# Fitting a helical minibinder to a DUF2452 protein

A largely helical protein surface poses a mixed chemical problem. Leucines, isoleucines and alanines lie among glutamines, arginines and lysines, so a partner has to cover the greasy patches while leaving the polar groups paired or in water. The target here, a DUF2452 domain-containing protein from Polyphaga, presented such a surface.

Target sequence, possibly a single domain of the protein: MLTKHLVPKNEKNYVARNRKPHKESIIIGKRTPGDLIELASEIQRADTFTNANACNKLQVIAQQIRFLQQQAESVLRETKLNQELHHVACNFIKVPGNVYHLYKKPDEQRYFSMLSLQEWTNCPHQYLGSFRLELDHSWTPIQCIDQKDAELTLVNKILGENDQNLNLFALQS

The starting binder, with 79 residues and two helices: SRELRAALRNLLEAMDESSRGKDRLIAEFREDVRRVGGDGGLARSQRELLAVAQSFRAELDPIFARAKRAIRAYLRANS

A model of the two together, with the target as the first chain:
Amino acid sequence: MLTKHLVPKNEKNYVARNRKPHKESIIIGKRTPGDLIELASEIQRADTFTNANACNKLQVIAQQIRFLQQQAESVLRETKLNQELHHVACNFIKVPGNVYHLYKKPDEQRYFSMLSLQEWTNCPHQYLGSFRLELDHSWTPIQCIDQKDAELTLVNKILGENDQNLNLFALQS
Amino acid sequence: SRELRAALRNLLEAMDESSRGKDRLIAEFREDVRRVGGDGGLARSQRELLAVAQSFRAELDPIFARAKRAIRAYLRANS
Repeated sequence: MLTKHLVPKNEKNYVARNRKPHKESIIIGKRTPGDLIELASEIQRADTFTNANACNKLQVIAQQIRFLQQQAESVLRETKLNQELHHVACNFIKVPGNVYHLYKKPDEQRYFSMLSLQEWTNCPHQYLGSFRLELDHSWTPIQCIDQKDAELTLVNKILGENDQNLNLFALQS
Repeated sequence: SRELRAALRNLLEAMDESSRGKDRLIAEFREDVRRVGGDGGLARSQRELLAVAQSFRAELDPIFARAKRAIRAYLRANS
């Protein structure tokens, strides 16, 4: 029951029933037509403000829905990429921190190589990209490494500050 | 009011956009599963990922459907 203004019943049969403290009801015997108009205006303004508040909250909820959809899709697409890269043919042991180069043979088989496209003179295969293996075994495309490093630096700084803050709190107690 | 109805229509649109996004993602993953095929490790991993995406849609679709029905009923009554 969100809409109950209306208003033809503003003729005072309403006890503001159960909801709010009612400190001004005592002056009914002193009301003039102007006072009644002003009271109706105050009720109308309260309804308008309530509607504006609802609009703002609904717009925030819509933004949250869009953001959560984008996050879910990003997680699922990243998971798919990592799964695919972990199943690529590879004849060496991959070490986190290193960059490896993805190629495709004419028969469509994909494989990793330690040789970059620049190091491979007259490469007979299709170059598909280069990726760094992260410590958590996710893969970062080479064009995203700088952004990934900036993110990792920020996260490590936050974790270090939290540890220092916890230590300071324990010493002060 | 006109502003409240516009906010409700925007919320409907956000839910519809999310539903279309989930449907597109699931269609892509279903095609990936069909393309890889077989019972290898990658094929099993892709089927599991598809199931996760389908579960995500299955949890949200009834919630969105109920919310959309209520919003549409309000908009019809207050047009």

All structures and binding outcomes below were predictions, with no experimental measurements behind them. In each round, a script mutated the current lead, meaning the best binder so far.

## Round 1

Binder leucine 25 was changed to glutamine. The leucine, in the first helix, had rested against target Glu73, Leu76 and Arg77. The binder with this mutation was expected to bind less avidly than the current lead, which was still the starting design.

No reliable pose emerged, so the new contacts were unknown. A polar amide was probably a poor cover for target Leu76 and the hydrocarbon stems of its charged neighbours.

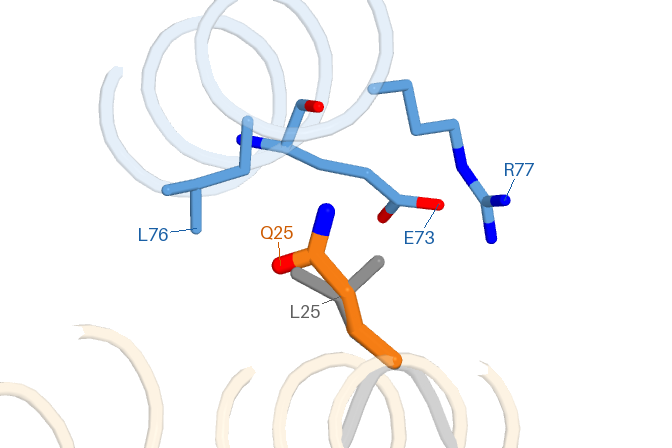
Binder leucine 25 (gray) to glutamine (orange), laid onto the earlier pose beside target Glu73, Leu76 and Arg77 (blue). The close-ups each come from a single predicted structure, whose polar contacts are dashed; the discussion ignores those that don't recur across predictions.

## Round 2

Two first-helix mutations came together: leucine 4 to isoleucine and glutamate 17 to proline. Leu4 had touched target Cys55, and Glu17 had formed a salt bridge with target Arg66. When the pair was introduced, the predicted complex was weaker.

The variant could not be placed with confidence. Proline offers neither a charge nor a backbone NH for helical hydrogen bonding, which made it a suspect, although its effect was not isolated.

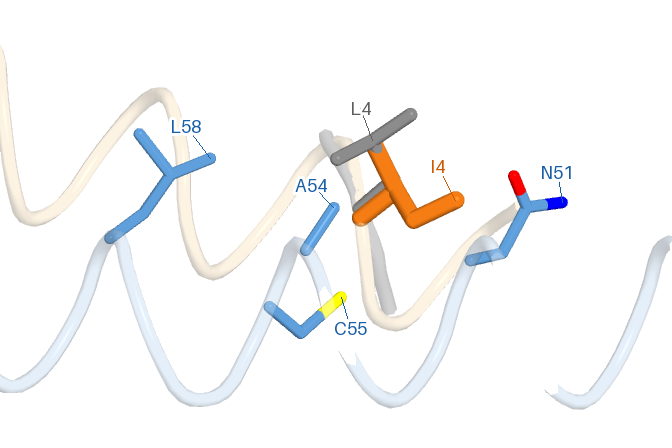
Binder leucine 4 to isoleucine, overlaid on the earlier pose near target Asn51, Ala54, Cys55 and Leu58.

## Round 3

Alanine 14 went to leucine, and leucine 42 to valine. Ala14 had nestled against target Ala62 and Arg66. Leu42, in the second helix, had met target Gln83, Glu84 and His87, with a backbone hydrogen bond to the histidine. Set against the current lead, the variant was predicted to bind far more weakly.

Its pose was uncertain. Leucine may have been an awkward shape for position 14, valine may have been too short for position 42, or both.

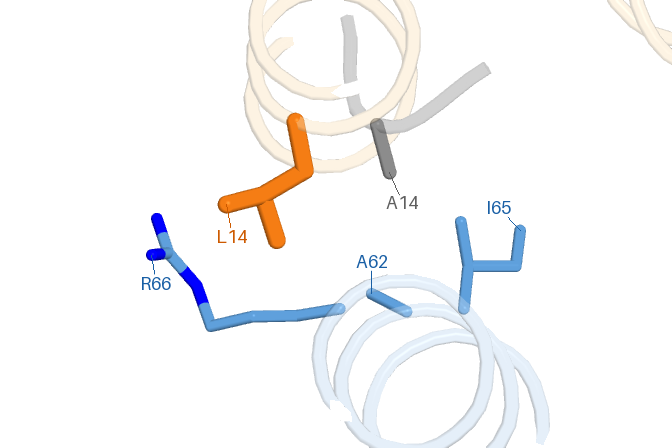
Binder alanine 14 to leucine, with target Ala62, Ile65 and Arg66.

## Round 4

The second helix received leucine 42 to serine, serine 45 to alanine and alanine 73 to glutamate. Leu42 had covered target Gln83, Glu84 and His87, Ser45 had touched target Gln83, and Ala73 had no consistent partner. Together, the mutations weakened predicted binding.

No dependable structure resulted. Losing the leucine's nonpolar surface was one plausible cost, though the other mutations could have contributed.

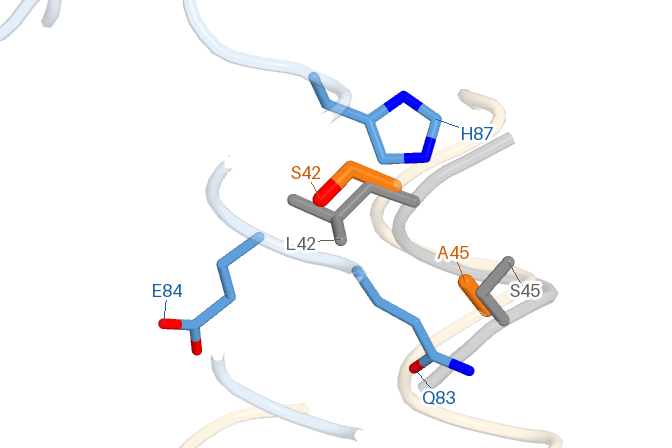
Binder leucine 42 to serine and serine 45 to alanine, with target Gln83, Glu84 and His87.

## Round 5

Binder alanine 14, beside target Ala62 and Arg66, was changed to methionine. Carrying this mutation, the modelled complex appeared less stable than that of the current lead.

The contacts were unresolved, but the loss belonged to a single mutation. Methionine's long, flexible chain may have been hard to accommodate where the two proteins ran close together.

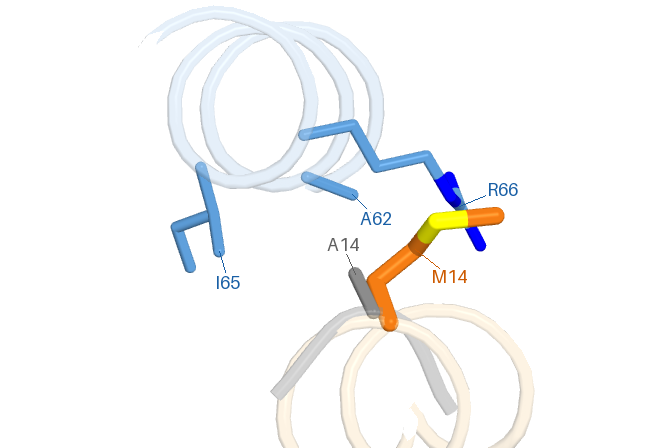
Binder alanine 14 to methionine, superimposed on the earlier pose with target Ala62, Ile65 and Arg66.

## Round 6

This round combined serine 1 to methionine, glutamate 17 to asparagine and leucine 49 to isoleucine. The terminal Ser1 had grazed target Asn51, Glu17 had paired with target Arg66, and second-helix Leu49 had leaned on target Thr79 and Lys80. The resulting binder was expected to bind less avidly than the current lead.

Without a trustworthy pose, the cause stayed open. Neutral asparagine could not preserve the salt bridge, and isoleucine's earlier branch point may have disturbed packing.

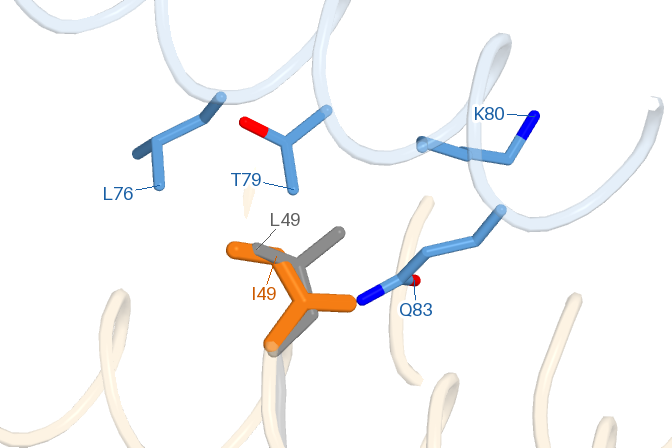
Binder leucine 49 to isoleucine, laid onto the earlier pose near target Leu76, Thr79, Lys80 and Gln83.

## Round 7

Leucine 11 was changed to phenylalanine, and serine 45 to arginine. First-helix Leu11 had fitted against target Ile61 and Ala62, while Ser45 had adjoined target Gln83. With both mutations introduced, the computed association was weaker.

No clear binding arrangement was found. Both replacements were larger, so crowding at either site was possible.

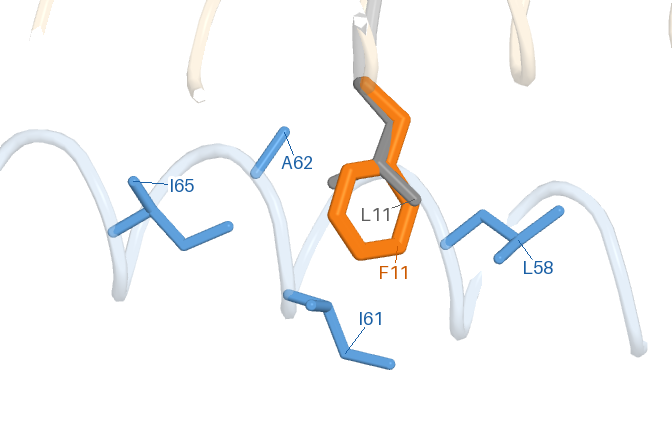
Binder leucine 11 to phenylalanine, overlaid on the earlier pose among target Leu58, Ile61, Ala62 and Ile65.

## Round 8

Alanine 7, which had contacted target Cys55 and Leu58 from the first helix, went to valine. The variant and the current lead were predicted to bind about equally well.

Val7 kept those partners and reached target Gln59, while binder Glu3 gained contact with target Cys55. The site apparently had room to spare, but the added contacts brought no clear benefit, and the mutation was not kept.

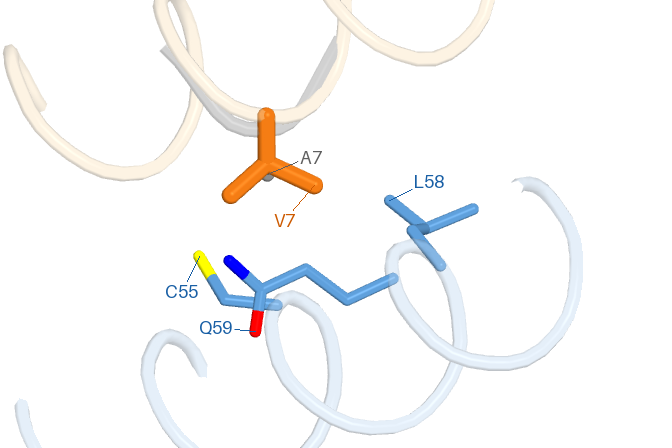
Binder alanine 7 to valine, with target Cys55, Leu58 and Gln59.

## Round 9

The mutations were phenylalanine 29 to valine, serine 45 to valine and tyrosine 74 to proline. First-helix Phe29 had covered target Leu76 and Lys80. In the second helix, Ser45 had met target Gln83, and Tyr74 had no steady partner. The combination greatly weakened predicted binding.

The pose was undetermined. Lost aromatic packing may have compounded damage to the fold, since valine and especially proline are poor helix formers.

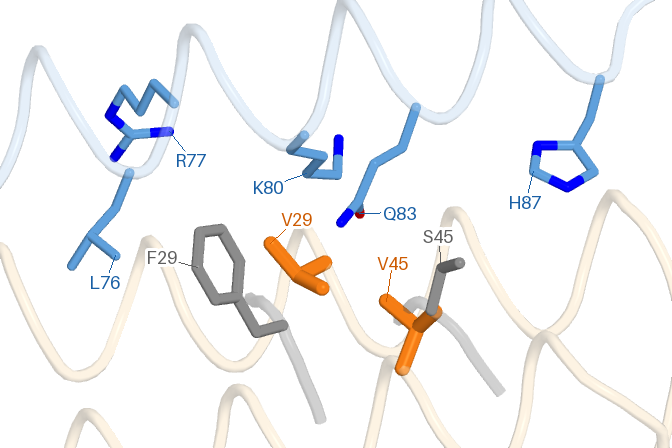
Binder phenylalanine 29 to valine and serine 45 to valine, laid onto the earlier pose near target Leu76, Lys80 and Gln83.

## Round 10

Leucine 11 went to arginine, as did glutamate 28 farther along the first helix. Leu11 had lain against target Ile61 and Ala62, and Glu28 had formed a salt bridge with target Arg77. Carrying both arginines, the modelled complex appeared less stable than that of the current lead.

No convincing pose was obtained. Either a charge on a greasy patch or repulsion from target Arg77 could have been responsible.

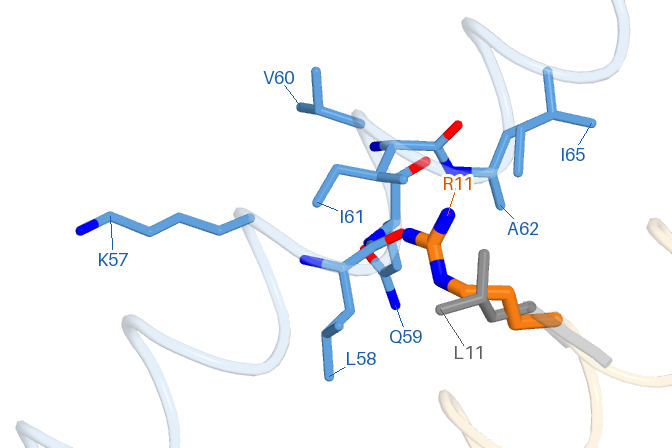
Binder leucine 11 to arginine, superimposed on the earlier pose near target Leu58, Ile61, Ala62 and Ile65.

## Round 11

Glutamate 28 was changed to threonine, and phenylalanine 56 to tyrosine. Glu28 had paired with target Arg77, and second-helix Phe56 had touched target Ala72. This binder was expected to bind about as avidly as the current lead, which stayed in place.

The pose shifted, with Tyr56 still against target Ala72 and Thr28 only brushing target Lys80. The salt bridge seemed dispensable, unless the tyrosine had compensated for it.

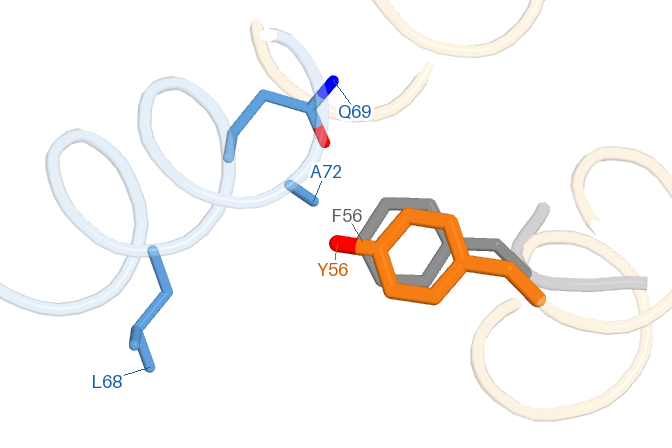
Binder phenylalanine 56 to tyrosine, with target Leu68, Gln69 and Ala72.

## Round 12

This round joined phenylalanine 29 to methionine, leucine 42 to phenylalanine and valine 52 to isoleucine. Phe29 had contacted target Leu76 and Lys80, Leu42 had met target Gln83, Glu84 and His87, and second-helix Val52 had skimmed target Leu76. When all three were introduced, the predicted complex was weaker.

No reliable contacts were available to explain this. Every replacement was hydrophobic, which suggested that shape mattered as well as greasiness.

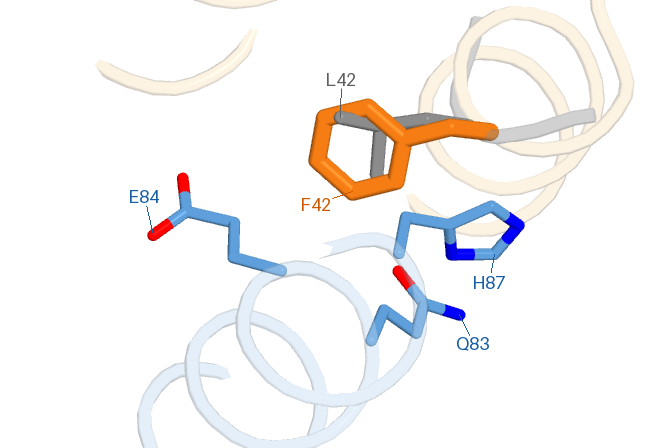
Binder leucine 42 to phenylalanine, overlaid on the earlier pose beside target Gln83, Glu84 and His87.

## Round 13

Glutamate 13, a first-helix residue in glancing contact with target Arg66, went to proline. Compared with the current lead, the variant was predicted to bind about the same, and it was not carried forward.

Pro13 had no consistent partner, and the binder shifted. Binder Leu4 reached target Phe49, while binder Glu28 and Ser45 gained polar links to target Lys80 and Gln83, respectively. Binder Ala7, Asn10 and Asp32 lost their respective contacts of packing or hydrogen bonding with target Cys55, Arg66 and Lys80. These gains and losses may have balanced, despite proline's usual cost in a helix.

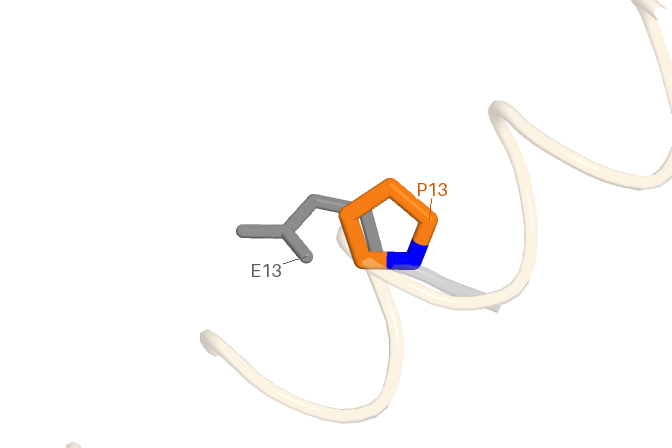
Binder glutamate 13 to proline, with the old binder laid onto the new pose and no target residue near enough to draw.

## Round 14

Lysine 22, in the first helix, was changed to tryptophan. The lysine had only just reached target Gln69. This mutation strengthened predicted binding, and the variant became the current lead.

Trp22 lay against target Gln69, Ala72 and Leu76 and hydrogen-bonded to the glutamine. The pose shifted, and binder Phe56 left target Ala72. The indole probably suited this mixed patch because it combined a broad nonpolar face with a hydrogen-bond donor.

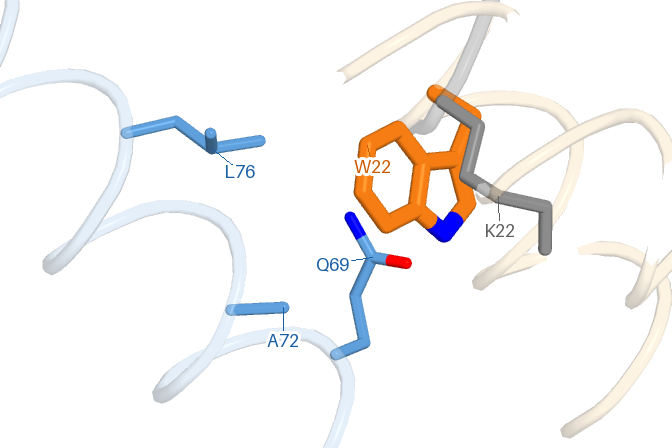
Binder lysine 22 to tryptophan, with target Gln69, Ala72 and Leu76.

## Round 15

Alanine 14, by then touching target Ala62, Ile65 and Arg66, went to isoleucine. Carrying it, the modelled complex appeared about as stable as that of the current lead, so alanine stayed.

Ile14 contacted target Ala62 and Ile65. Binder Asn10 lost hydrogen bonds to target Gln59 and Arg66, and binder Leu4 left target Cys55. Extra nonpolar surface may have offset these losses. Size alone thus seemed an inadequate explanation for methionine's earlier result, and shape or the shifted pose may have mattered.

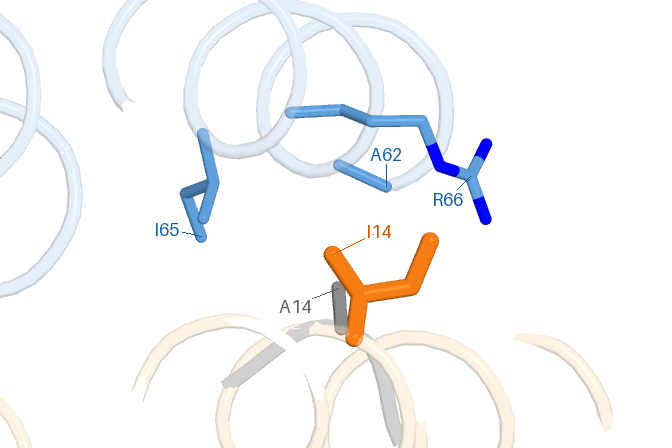
Binder alanine 14 to isoleucine, with the old binder laid onto the new pose beside target Ala62, Ile65 and Arg66.

## Round 16

Alanine 7 was changed to tyrosine, and phenylalanine 56 to histidine. Ala7 had touched target Cys55 and Leu58, while Phe56 no longer had a steady partner. The binder with both mutations was expected to bind more avidly than the current lead, and it replaced that design.

Tyr7 added target Gln59 to the alanine's partners, and His56 reached target Ile26. Binder Glu3, Leu4 and Met15 gained packing against target Cys55, Phe49 and Leu36, respectively. Binder Asn10 lost its hydrogen bond to target Gln59, and binder Ser18 its packing against target Gln69. Broader coverage probably helped, but neither mutation was tested alone.

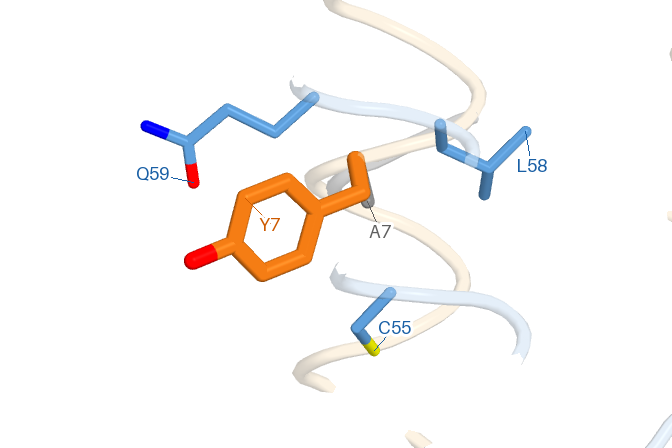
Binder alanine 7 to tyrosine, with the old binder laid onto the new pose near target Cys55, Leu58 and Gln59.

## Round 17

The mutations were valine 36 to threonine, isoleucine 63 to valine and phenylalanine 64 to tyrosine. First-helix Val36 had no consistent partner. In the second helix, Ile63 had rested on target Pro33, Leu36 and Ile37, and Phe64 on target Leu36. When these were introduced, the predicted complex was tighter, and all three were kept.

Val63 and Tyr64 retained the same partners, Thr36 still had none, and binder His56 gained contact with target Ile28. A subtle repacking was possible, but the contacts did not reveal which mutation helped.

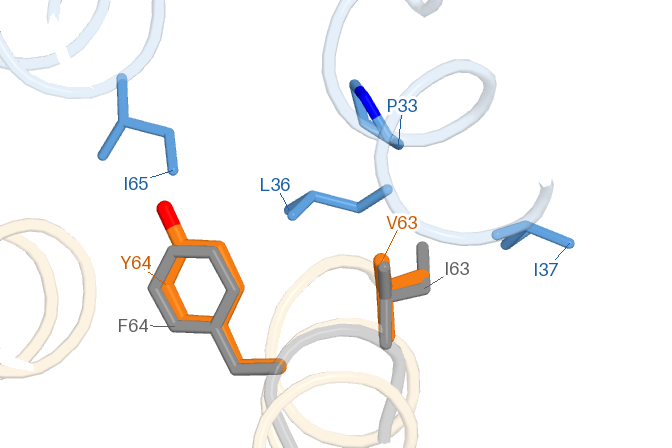
Binder isoleucine 63 to valine and phenylalanine 64 to tyrosine, with target Pro33, Leu36, Ile37 and Ile65.

## What this target wanted from a binder

The best design came from round 17 and was predicted to bind far better than the start. It had acquired Tyr7, Trp22, Thr36, His56, Val63 and Tyr64.

Its sequence: SRELRAYLRNLLEAMDESSRGWDRLIAEFREDVRRTGGDGGLARSQRELLAVAQSHRAELDPVYARAKRAIRAYLRANS

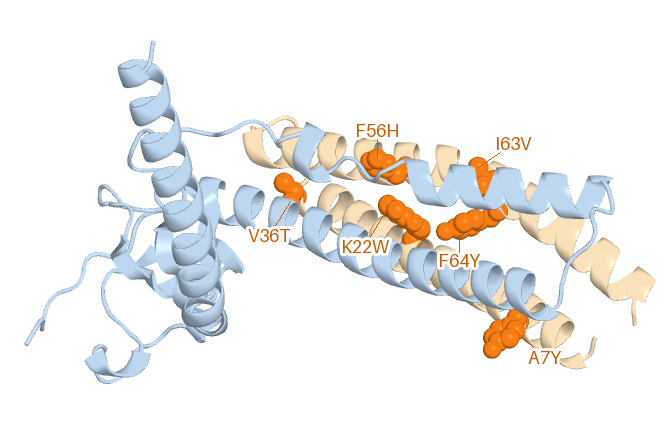
The whole final complex, with the target pale blue, the binder pale orange and side chains that differ from the start as orange spheres.

The predictions favored a largely nonpolar stripe along the binder's first helix, comprising Leu4, Tyr7, Leu8, Leu11, Ala14, Trp22, Leu25 and Phe29. The clearest evidence supported tryptophan at position 22, facing target Gln69, Ala72 and Leu76, and a hydrophobic side chain at 25. Position 7 had room for a ring, while 14 accepted alanine or, in a later lead, isoleucine. Alongside the stripe, binder Asn10 and Glu17 engaged target Arg66, and binder Glu28 and Asp32 met target Lys80, although Glu28 appeared replaceable.

On the second helix, the favored design kept Leu42 and Leu49, placed His56 by target Ile26, Ile27 and Ile28, and covered target Leu36 with Val63 and Tyr64. These preferences rested on combined mutations and were less certain.

The predictions disfavored glutamine at binder position 25 and methionine at 14. They also went against combinations that replaced binder Leu11, Glu17, Phe29 or Leu42. Proline was tolerated at peripheral position 13, but variants carrying it at 17 or 74 were predicted to bind more weakly.